# Side-chain requirements of a nanobody interface with an EthD domain-containing protein

The target is an EthD domain-containing protein with the sequence: MTVSYFALYQTPDDPADFEEKYFGTHVPLVEKTPGLVENRVHRVIRQFVGKPAYHLIAELVFTSPEAMKAAFASPEWAASGENLQQWGGMELVTMFSAEPHGPGPTPG

The starting nanobody, numbered sequentially along its chain rather than by an antibody scheme, is: EVQLVESGGGLVQPGRSLTLSCAASGFTFSEYVMGWYRQAPGKQRELVAAIGDSSTYYADSVKGRFTISRDNAKNSIYLQMNSLRPEDTALYYCAAFDGELFSSYWGQGTQVTVSS

Predicted structure:
Amino acid sequence: MTVSYFALYQTPDDPADFEEKYFGTHVPLVEKTPGLVENRVHRVIRQFVGKPAYHLIAELVFTSPEAMKAAFASPEWAASGENLQQWGGMELVTMFSAEPHGPGPTPG
Amino acid sequence: EVQLVESGGGLVQPGRSLTLSCAASGFTFSEYVMGWYRQAPGKQRELVAAIGDSSTYYADSVKGRFTISRDNAKNSIYLQMNSLRPEDTALYYCAAFDGELFSSYWGQGTQVTVSS
Repeated sequence: MTVSYFALYQTPDDPADFEEKYFGTHVPLVEKTPGLVENRVHRVIRQFVGKPAYHLIAELVFTSPEAMKAAFASPEWAASGENLQQWGGMELVTMFSAEPHGPGPTPG
Repeated sequence: EVQLVESGGGLVQPGRSLTLSCAASGFTFSEYVMGWYRQAPGKQRELVAAIGDSSTYYADSVKGRFTISRDNAKNSIYLQMNSLRPEDTALYYCAAFDGELFSSYWGQGTQVTVSS
């Protein structure tokens, strides 16, 4: 059963500068995280309701809660965290983990 | 209470070696990623090296010259710095990274100065 780590980034004062740092420096470090199956990044097109306003949503997929815990104990994960702090992305982010819920596969 | 205490800094000539030590307490040491960071005057703090349970990370600028190690029995990490250069001059910090909080605990730092 896969699990995901979500990072929701509030709308920055300068979205172009944010994206330059995020995609140019942060994503390459995140993708070195051991056990990471997939890094799914979505730019918010339009937020219909709710607060705060979000600009970007990252979903980091792991094969299990144990794989995600092991990733948290890696120096690669620490490097990605330091990068986010260095250019200010940490001030915008909300992070949580979640598991998928929905209809399971039906084929045999 | 988390405490990280660095030692071993000093003034050394270029090309020489120095070993930094960091003693940790207040947490389950073996469960944390430990690291060395440095900050030179007027520059951003940078990650120099980090060590988990079985893996290490090095900044490109120090790869091949610096070696991080840990001793879980002594709750300590070390940074062996060989072939030191003037650009390695900085305040060196020990850090313990909490991957769930995506944040680090920091020591006070130890100064390394590489000069003729």

All structures here are computed rather than measured, so every effect on binding is a prediction.

## CDR3 and CDR2 along the target's helical surface

The first variant carries F102A, in CDR3. In the starting design, which serves as the parent, the ring of F102 rests against target residues W77, G81, M90 and M95. Adding F102A to the binder should make binding weaker. The variant cannot be placed reliably on the target, so its contacts are unknown, but a methyl group probably cannot cover the largely nonpolar patch that the ring occupies.

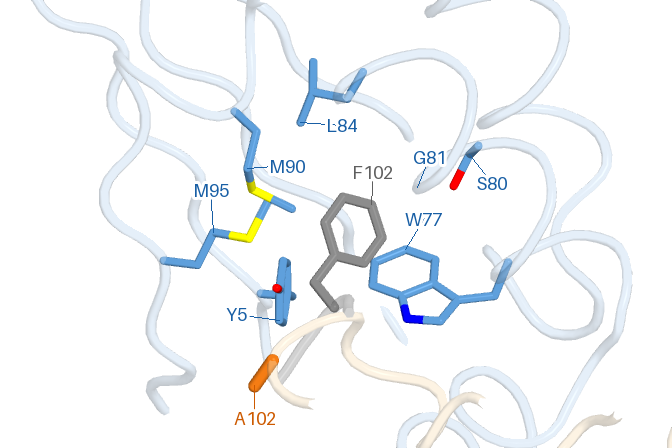
F102A is laid onto the parent's pose near target W77, G81, M90 and M95, with the old side chain gray, the new one orange and target residues blue. In every panel, a dashed line is a polar contact in that particular model; the text follows the consensus of the predictions, so the two can differ.

F97P replaces another CDR3 phenylalanine, which lies against target W77 and A78. The predicted result is poorer binding, and the parent is kept. No dependable model of the complex emerges. Proline restricts the backbone and lacks an amide hydrogen, so it may distort the base of the loop.

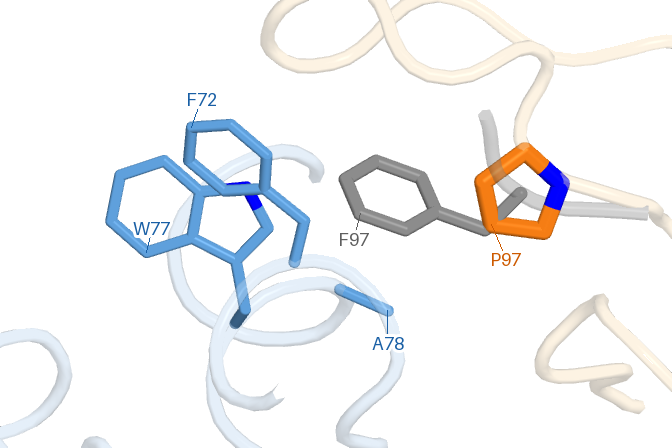
F97P is laid onto the parent's pose beside target F72, W77 and A78.

G99T adds a branched side chain to a CDR3 glycine whose backbone forms a hydrogen bond with target W77. Modelled binding by this variant trails that of the parent. Its position on the target is uncertain, although one plausible cause is that threonine crowds the close approach that the hydrogen bond requires.

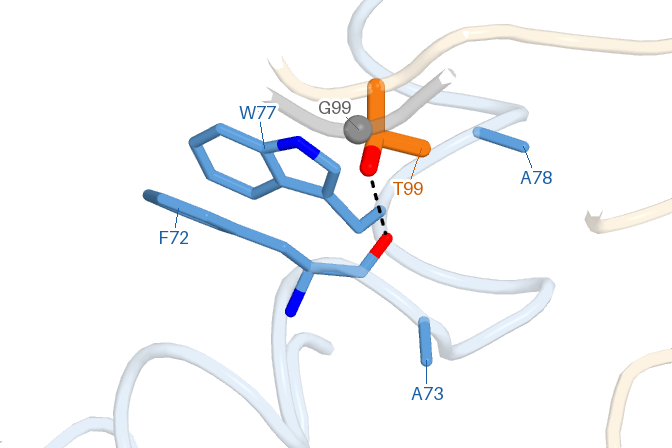
G99T is shown with target F72, A73, W77 and A78.

In CDR2, S55W puts the largest aromatic side chain in place of a serine that only grazes target P75 and E76. With S55W, the binder is expected to bind less tightly. The modelling does not settle on a bound arrangement. A small hydroxyl group may simply be a better neighbor for the acidic E76 than a bulky indole.

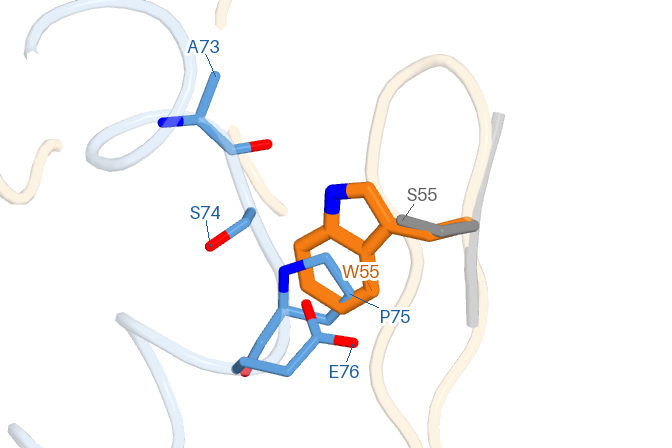
S55W is laid onto the parent's pose near target A73, S74, P75 and E76.

G99R places a long, positively charged side chain on the glycine that bonds through its backbone to target W77. This change should weaken binding, and it is not retained. No contacts can be assigned with confidence. Arginine and threonine differ in shape and charge, which suggests that their shared problem is the loss of glycine.

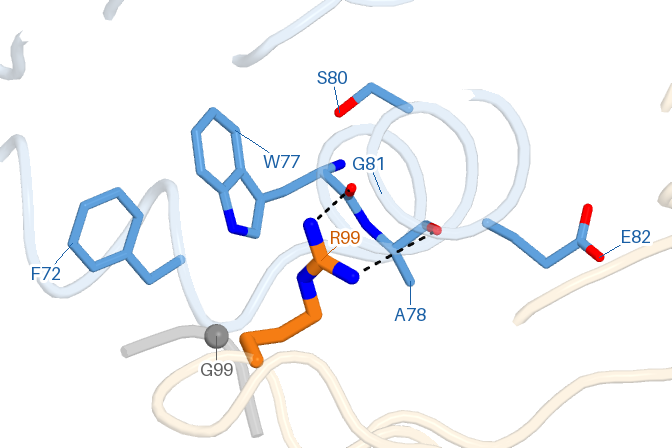
G99R is shown with target F72, W77, A78, G81 and E82.

A50Y enlarges a CDR2 alanine that touches target P75. The prediction is that binding is essentially unaffected, so the starting design remains the parent. The tyrosine keeps the P75 contact and extends to target A78 and A79, while binder framework residue Y37 gains a hydrogen bond to target E82. There appears to be room for a ring here, but the contacts do not explain why it brings no benefit.

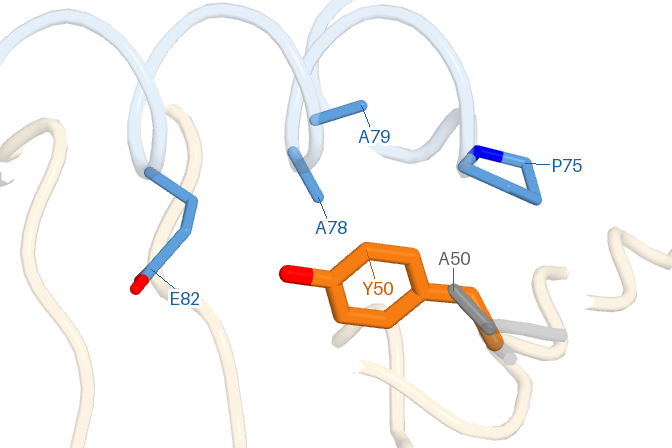
A50Y is shown with target P75, A78, A79 and E82.

## CDR1 and CDR3 around target F72 to W77

V33A trims a CDR1 valine that sits against target A73, S74 and P75, where S74 links two helical stretches. Predicted binding by this variant far surpasses that of the parent, and V33A is carried forward. The alanine still touches A73 and S74 but no longer reaches P75. A likely interpretation is that the branched valine is too bulky for this spot, and that a smaller residue lets the surrounding surfaces fit together better.

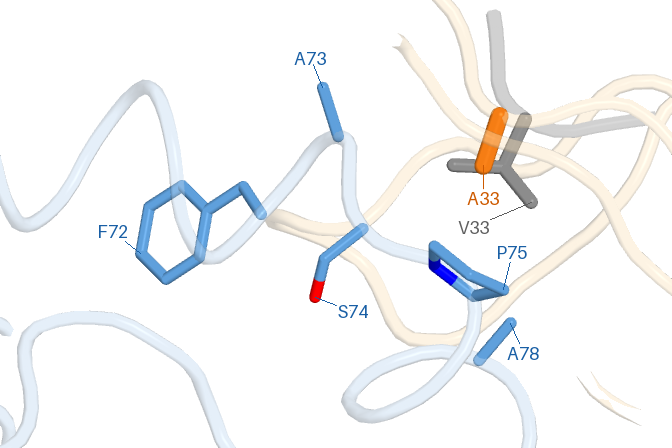
V33A is shown with target F72, A73, S74, P75 and A78.

On this new parent, G99S gives a small polar side chain to the glycine that is hydrogen-bonded to target W77. With G99S, the binder is expected to bind much less tightly. The serine touches target F72, but the bond to W77 is gone. Binder A33 also loses contact with target A73, as does binder E100 with target F72. Even a small addition therefore seems to displace the loop, with effects that reach CDR1.

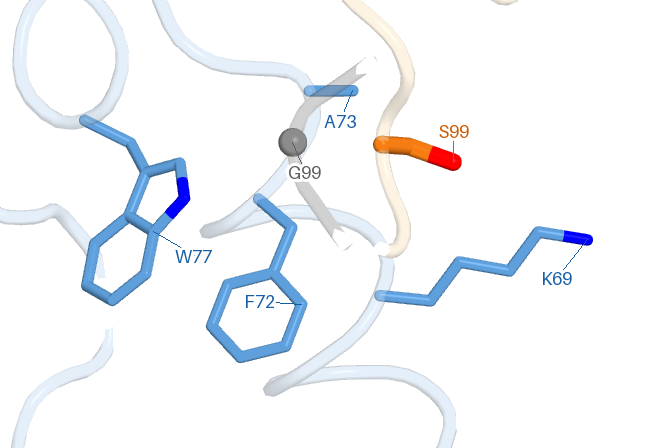
G99S is shown with target K69, F72, A73 and W77.

A33I introduces a larger, branched residue where the parent's alanine meets target A73 and S74. Adding it should make binding much weaker, so the alanine stays. The complex cannot be modelled with confidence. Isoleucine, like valine, branches next to the backbone, and the fact that both rank well below alanine supports the inference that space here is limited.

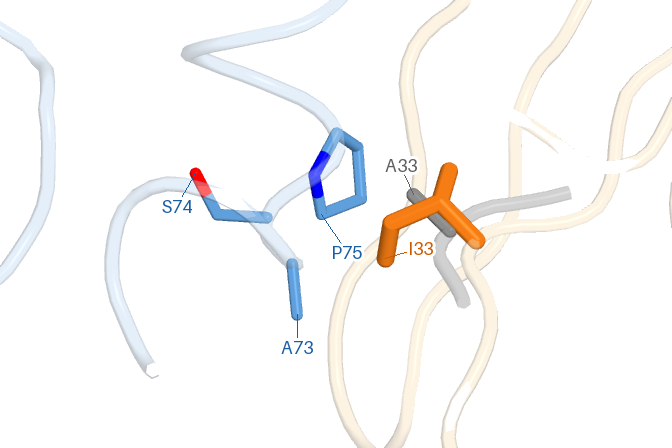
A33I is shown with target A73, S74 and P75.

G99R is next made in the parent carrying A33, where the glycine backbone still bonds to target W77. The computed result is much poorer binding. Again there is no trustworthy placement on the target. Whatever V33A does for the fit, it apparently creates no room for arginine in CDR3.

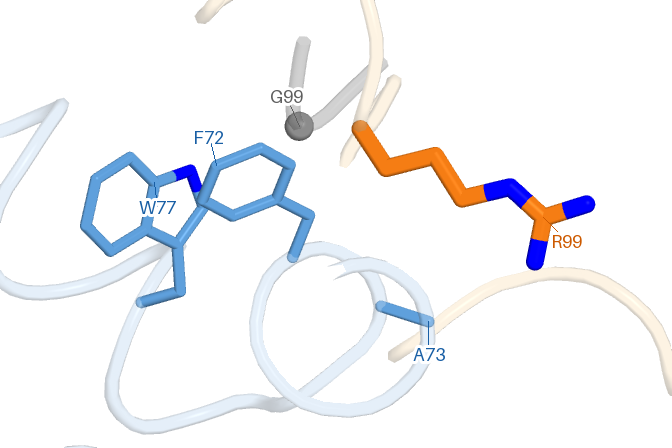
G99R, in the binder carrying A33, is shown with target F72, A73 and W77.

G99T is likewise repeated in this parent, replacing the same backbone partner of target W77. Its predicted binding falls far behind that of the parent. The bound geometry remains unresolved, but threonine may either crowd the target or resist a backbone conformation that glycine adopts easily.

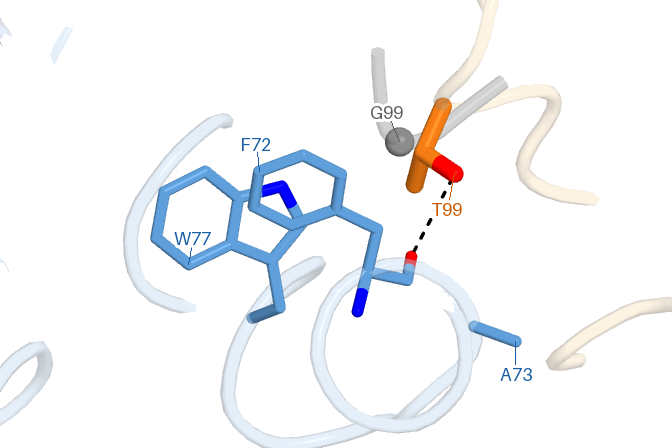
G99T, in the binder carrying A33, is shown with target F72, A73 and W77.

G99V exchanges the glycine beside target W77 for a residue shaped like threonine but wholly nonpolar. With G99V, the binder is expected to hold the target far less tightly, and the parent is unchanged. No reliable contacts are available. Since valine fares as threonine does, size or backbone geometry is a more likely cause than polarity.

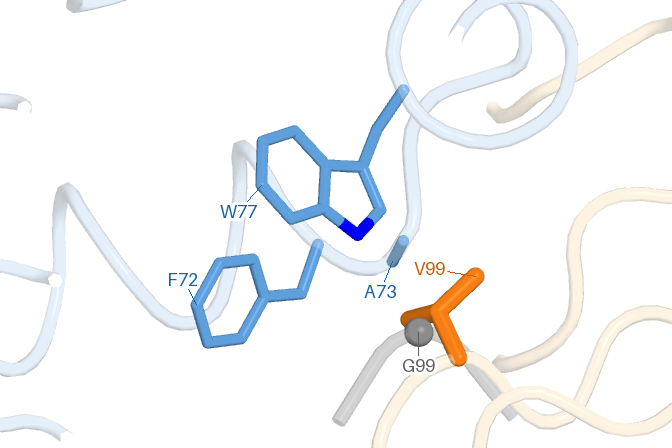
G99V is shown with target F72, A73 and W77.

## CDR3 and CDR2 around target P75, W77 and A78

F97K substitutes a flexible, positively charged residue for the CDR3 phenylalanine, which in this parent contacts target A78. The change should make binding tighter, and V33A+F97K becomes the parent. The lysine maintains the A78 contact, while binder A33 loses its contact with target S74. These contacts alone do not account for the gain. Possibly the hydrocarbon portion of lysine supplies enough packing while its charge complements the nearby target E82.

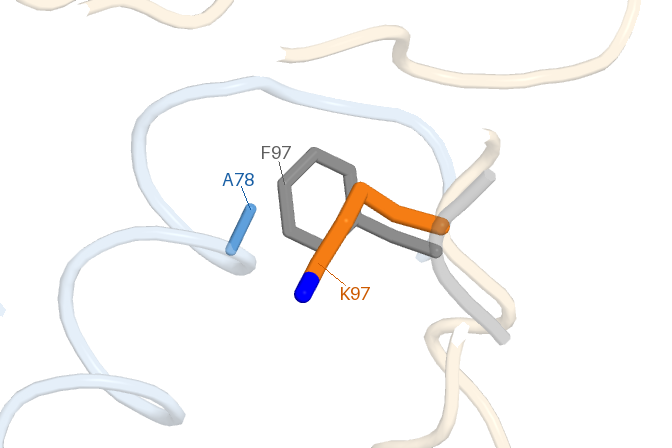
F97K is shown with target A78.

G99A adds only a methyl group to the glycine, whose backbone bond to target W77 persists in the new parent. The predicted outcome is much poorer binding. The alanine lacks that bond and merely brushes target F72. Binder framework residue L47 gains a contact with target A78, but binder Y37 loses its hydrogen bond to target E82, and binder E100 parts from F72. Because even a methyl group has this effect, the position probably needs the compactness or backbone freedom of glycine.

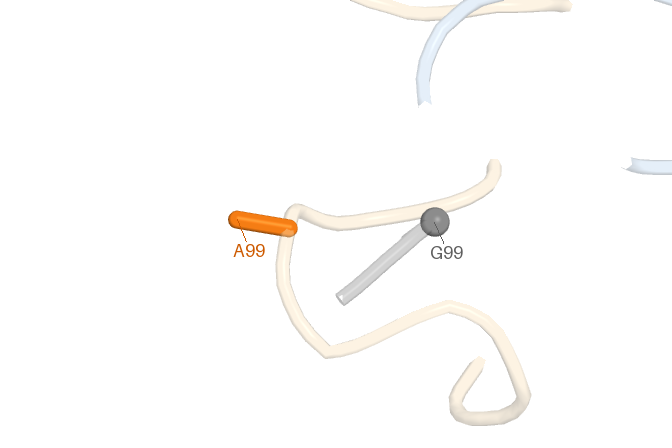
G99A is shown with the parent laid onto the variant's pose, with no target residue near enough to be drawn.

G52H introduces an imidazole ring at a CDR2 glycine that makes only glancing contact with target A73 and P75. Modelled binding by this variant lags far behind that of the parent, and the glycine is kept. Where the variant would sit is unclear. G52 faces the same stretch of target as binder A33, so its light contact may reflect a narrow gap that cannot accept a ring.

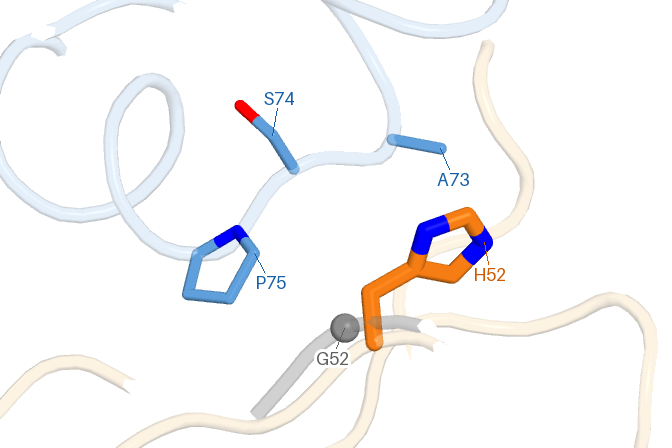
G52H is shown with target A73, S74 and P75.

F102R replaces the CDR3 phenylalanine that lies against target W77, G81, M90 and M95, and whose backbone in this parent bonds to target Q85. With F102R, the binder is expected to bind less tightly, so the change is set aside. The arginine reaches the same patch and forms hydrogen bonds to target S80 and the backbone of W77. However, the Q85 bond disappears, as do those from binder Y37 to target E82 and from binder S55 to target E76. A charged group probably suits these methionine and tryptophan surroundings less well than a phenyl ring, and accommodating it may shift the rest of the binder.

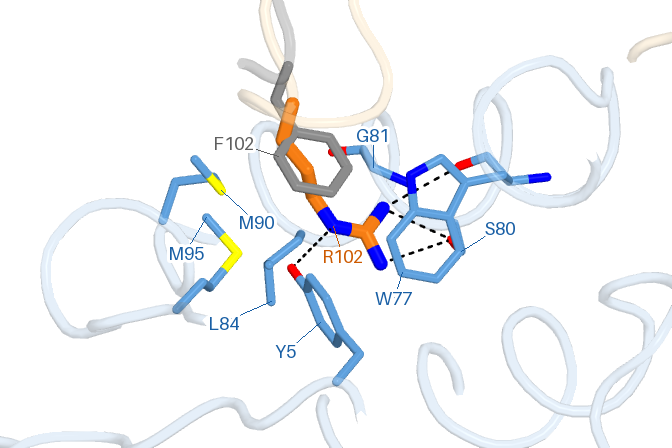
F102R is shown with target W77, S80, G81, M90 and M95.

Y57I exchanges a CDR2 tyrosine, resting on target P75 and A79, for a smaller aliphatic residue. Adding Y57I should tighten binding, and the change is carried forward. The isoleucine contacts target P75 and E76. Binder A33 trades its packing against target A73 for a hydrogen bond between their backbones and regains contact with S74, while binder L47 leaves target A79 and E82. The shorter side chain may allow the nanobody to settle toward A73 and S74.

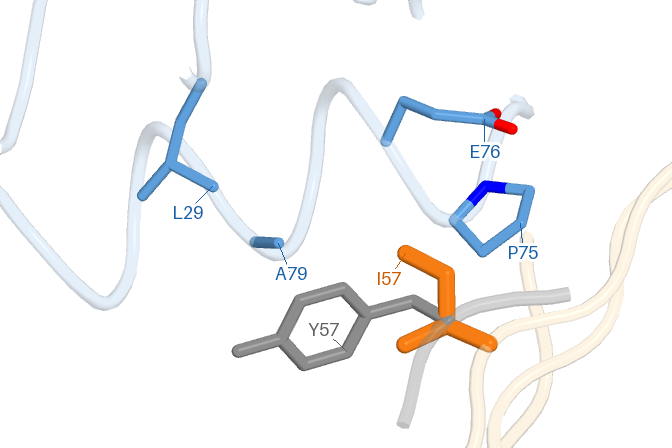
Y57I is shown with target L29, P75, E76 and A79.

## The interface as a whole

The best design of the series is V33A+Y57I+F97K, with the sequence: EVQLVESGGGLVQPGRSLTLSCAASGFTFSEYAMGWYRQAPGKQRELVAAIGDSSTIYADSVKGRFTISRDNAKNSIYLQMNSLRPEDTALYYCAAKDGELFSSYWGQGTQVTVSS

It is predicted to bind far better than the starting design, and its interface is modelled with confidence. In this model, binder K97 touches target A78 and forms a salt bridge with E82, which also accepts a hydrogen bond from binder Y37. Binder E31 forms a salt bridge with target K69, binder S55 bonds to target E76, and binder E100 lies against target F72.

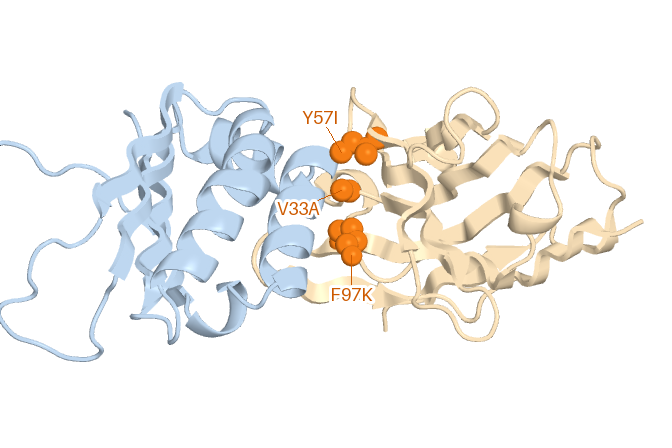
The whole final complex is shown with the target pale blue, the binder pale orange and the side chains changed by V33A+Y57I+F97K as orange spheres.

The predictions favor a binder that brings its backbone close to this target. In CDR3, that means glycine at position 99, bonded to target W77, together with phenylalanine at 102 to cover the patch formed by W77, G81, M90 and M95. At 97, lysine is preferred to phenylalanine, plausibly because it combines packing on target A78 with a charge suited to E82. Along target A73 to E76, the favored binder residues are small or compact: alanine at 33, glycine at 52, a hydrogen-bonding serine at 55 and an aliphatic isoleucine at 57. Position 50 accepts tyrosine in the starting design without evident gain.

The same predictions argue against every side chain tried at 99, branched residues at 33, rings at 52 and 55, proline at 97, and alanine or arginine at 102. Additional contacts do not by themselves improve predicted binding, and on this surface the models tend to favor side chains that leave room for the neighboring hydrogen bonds to form.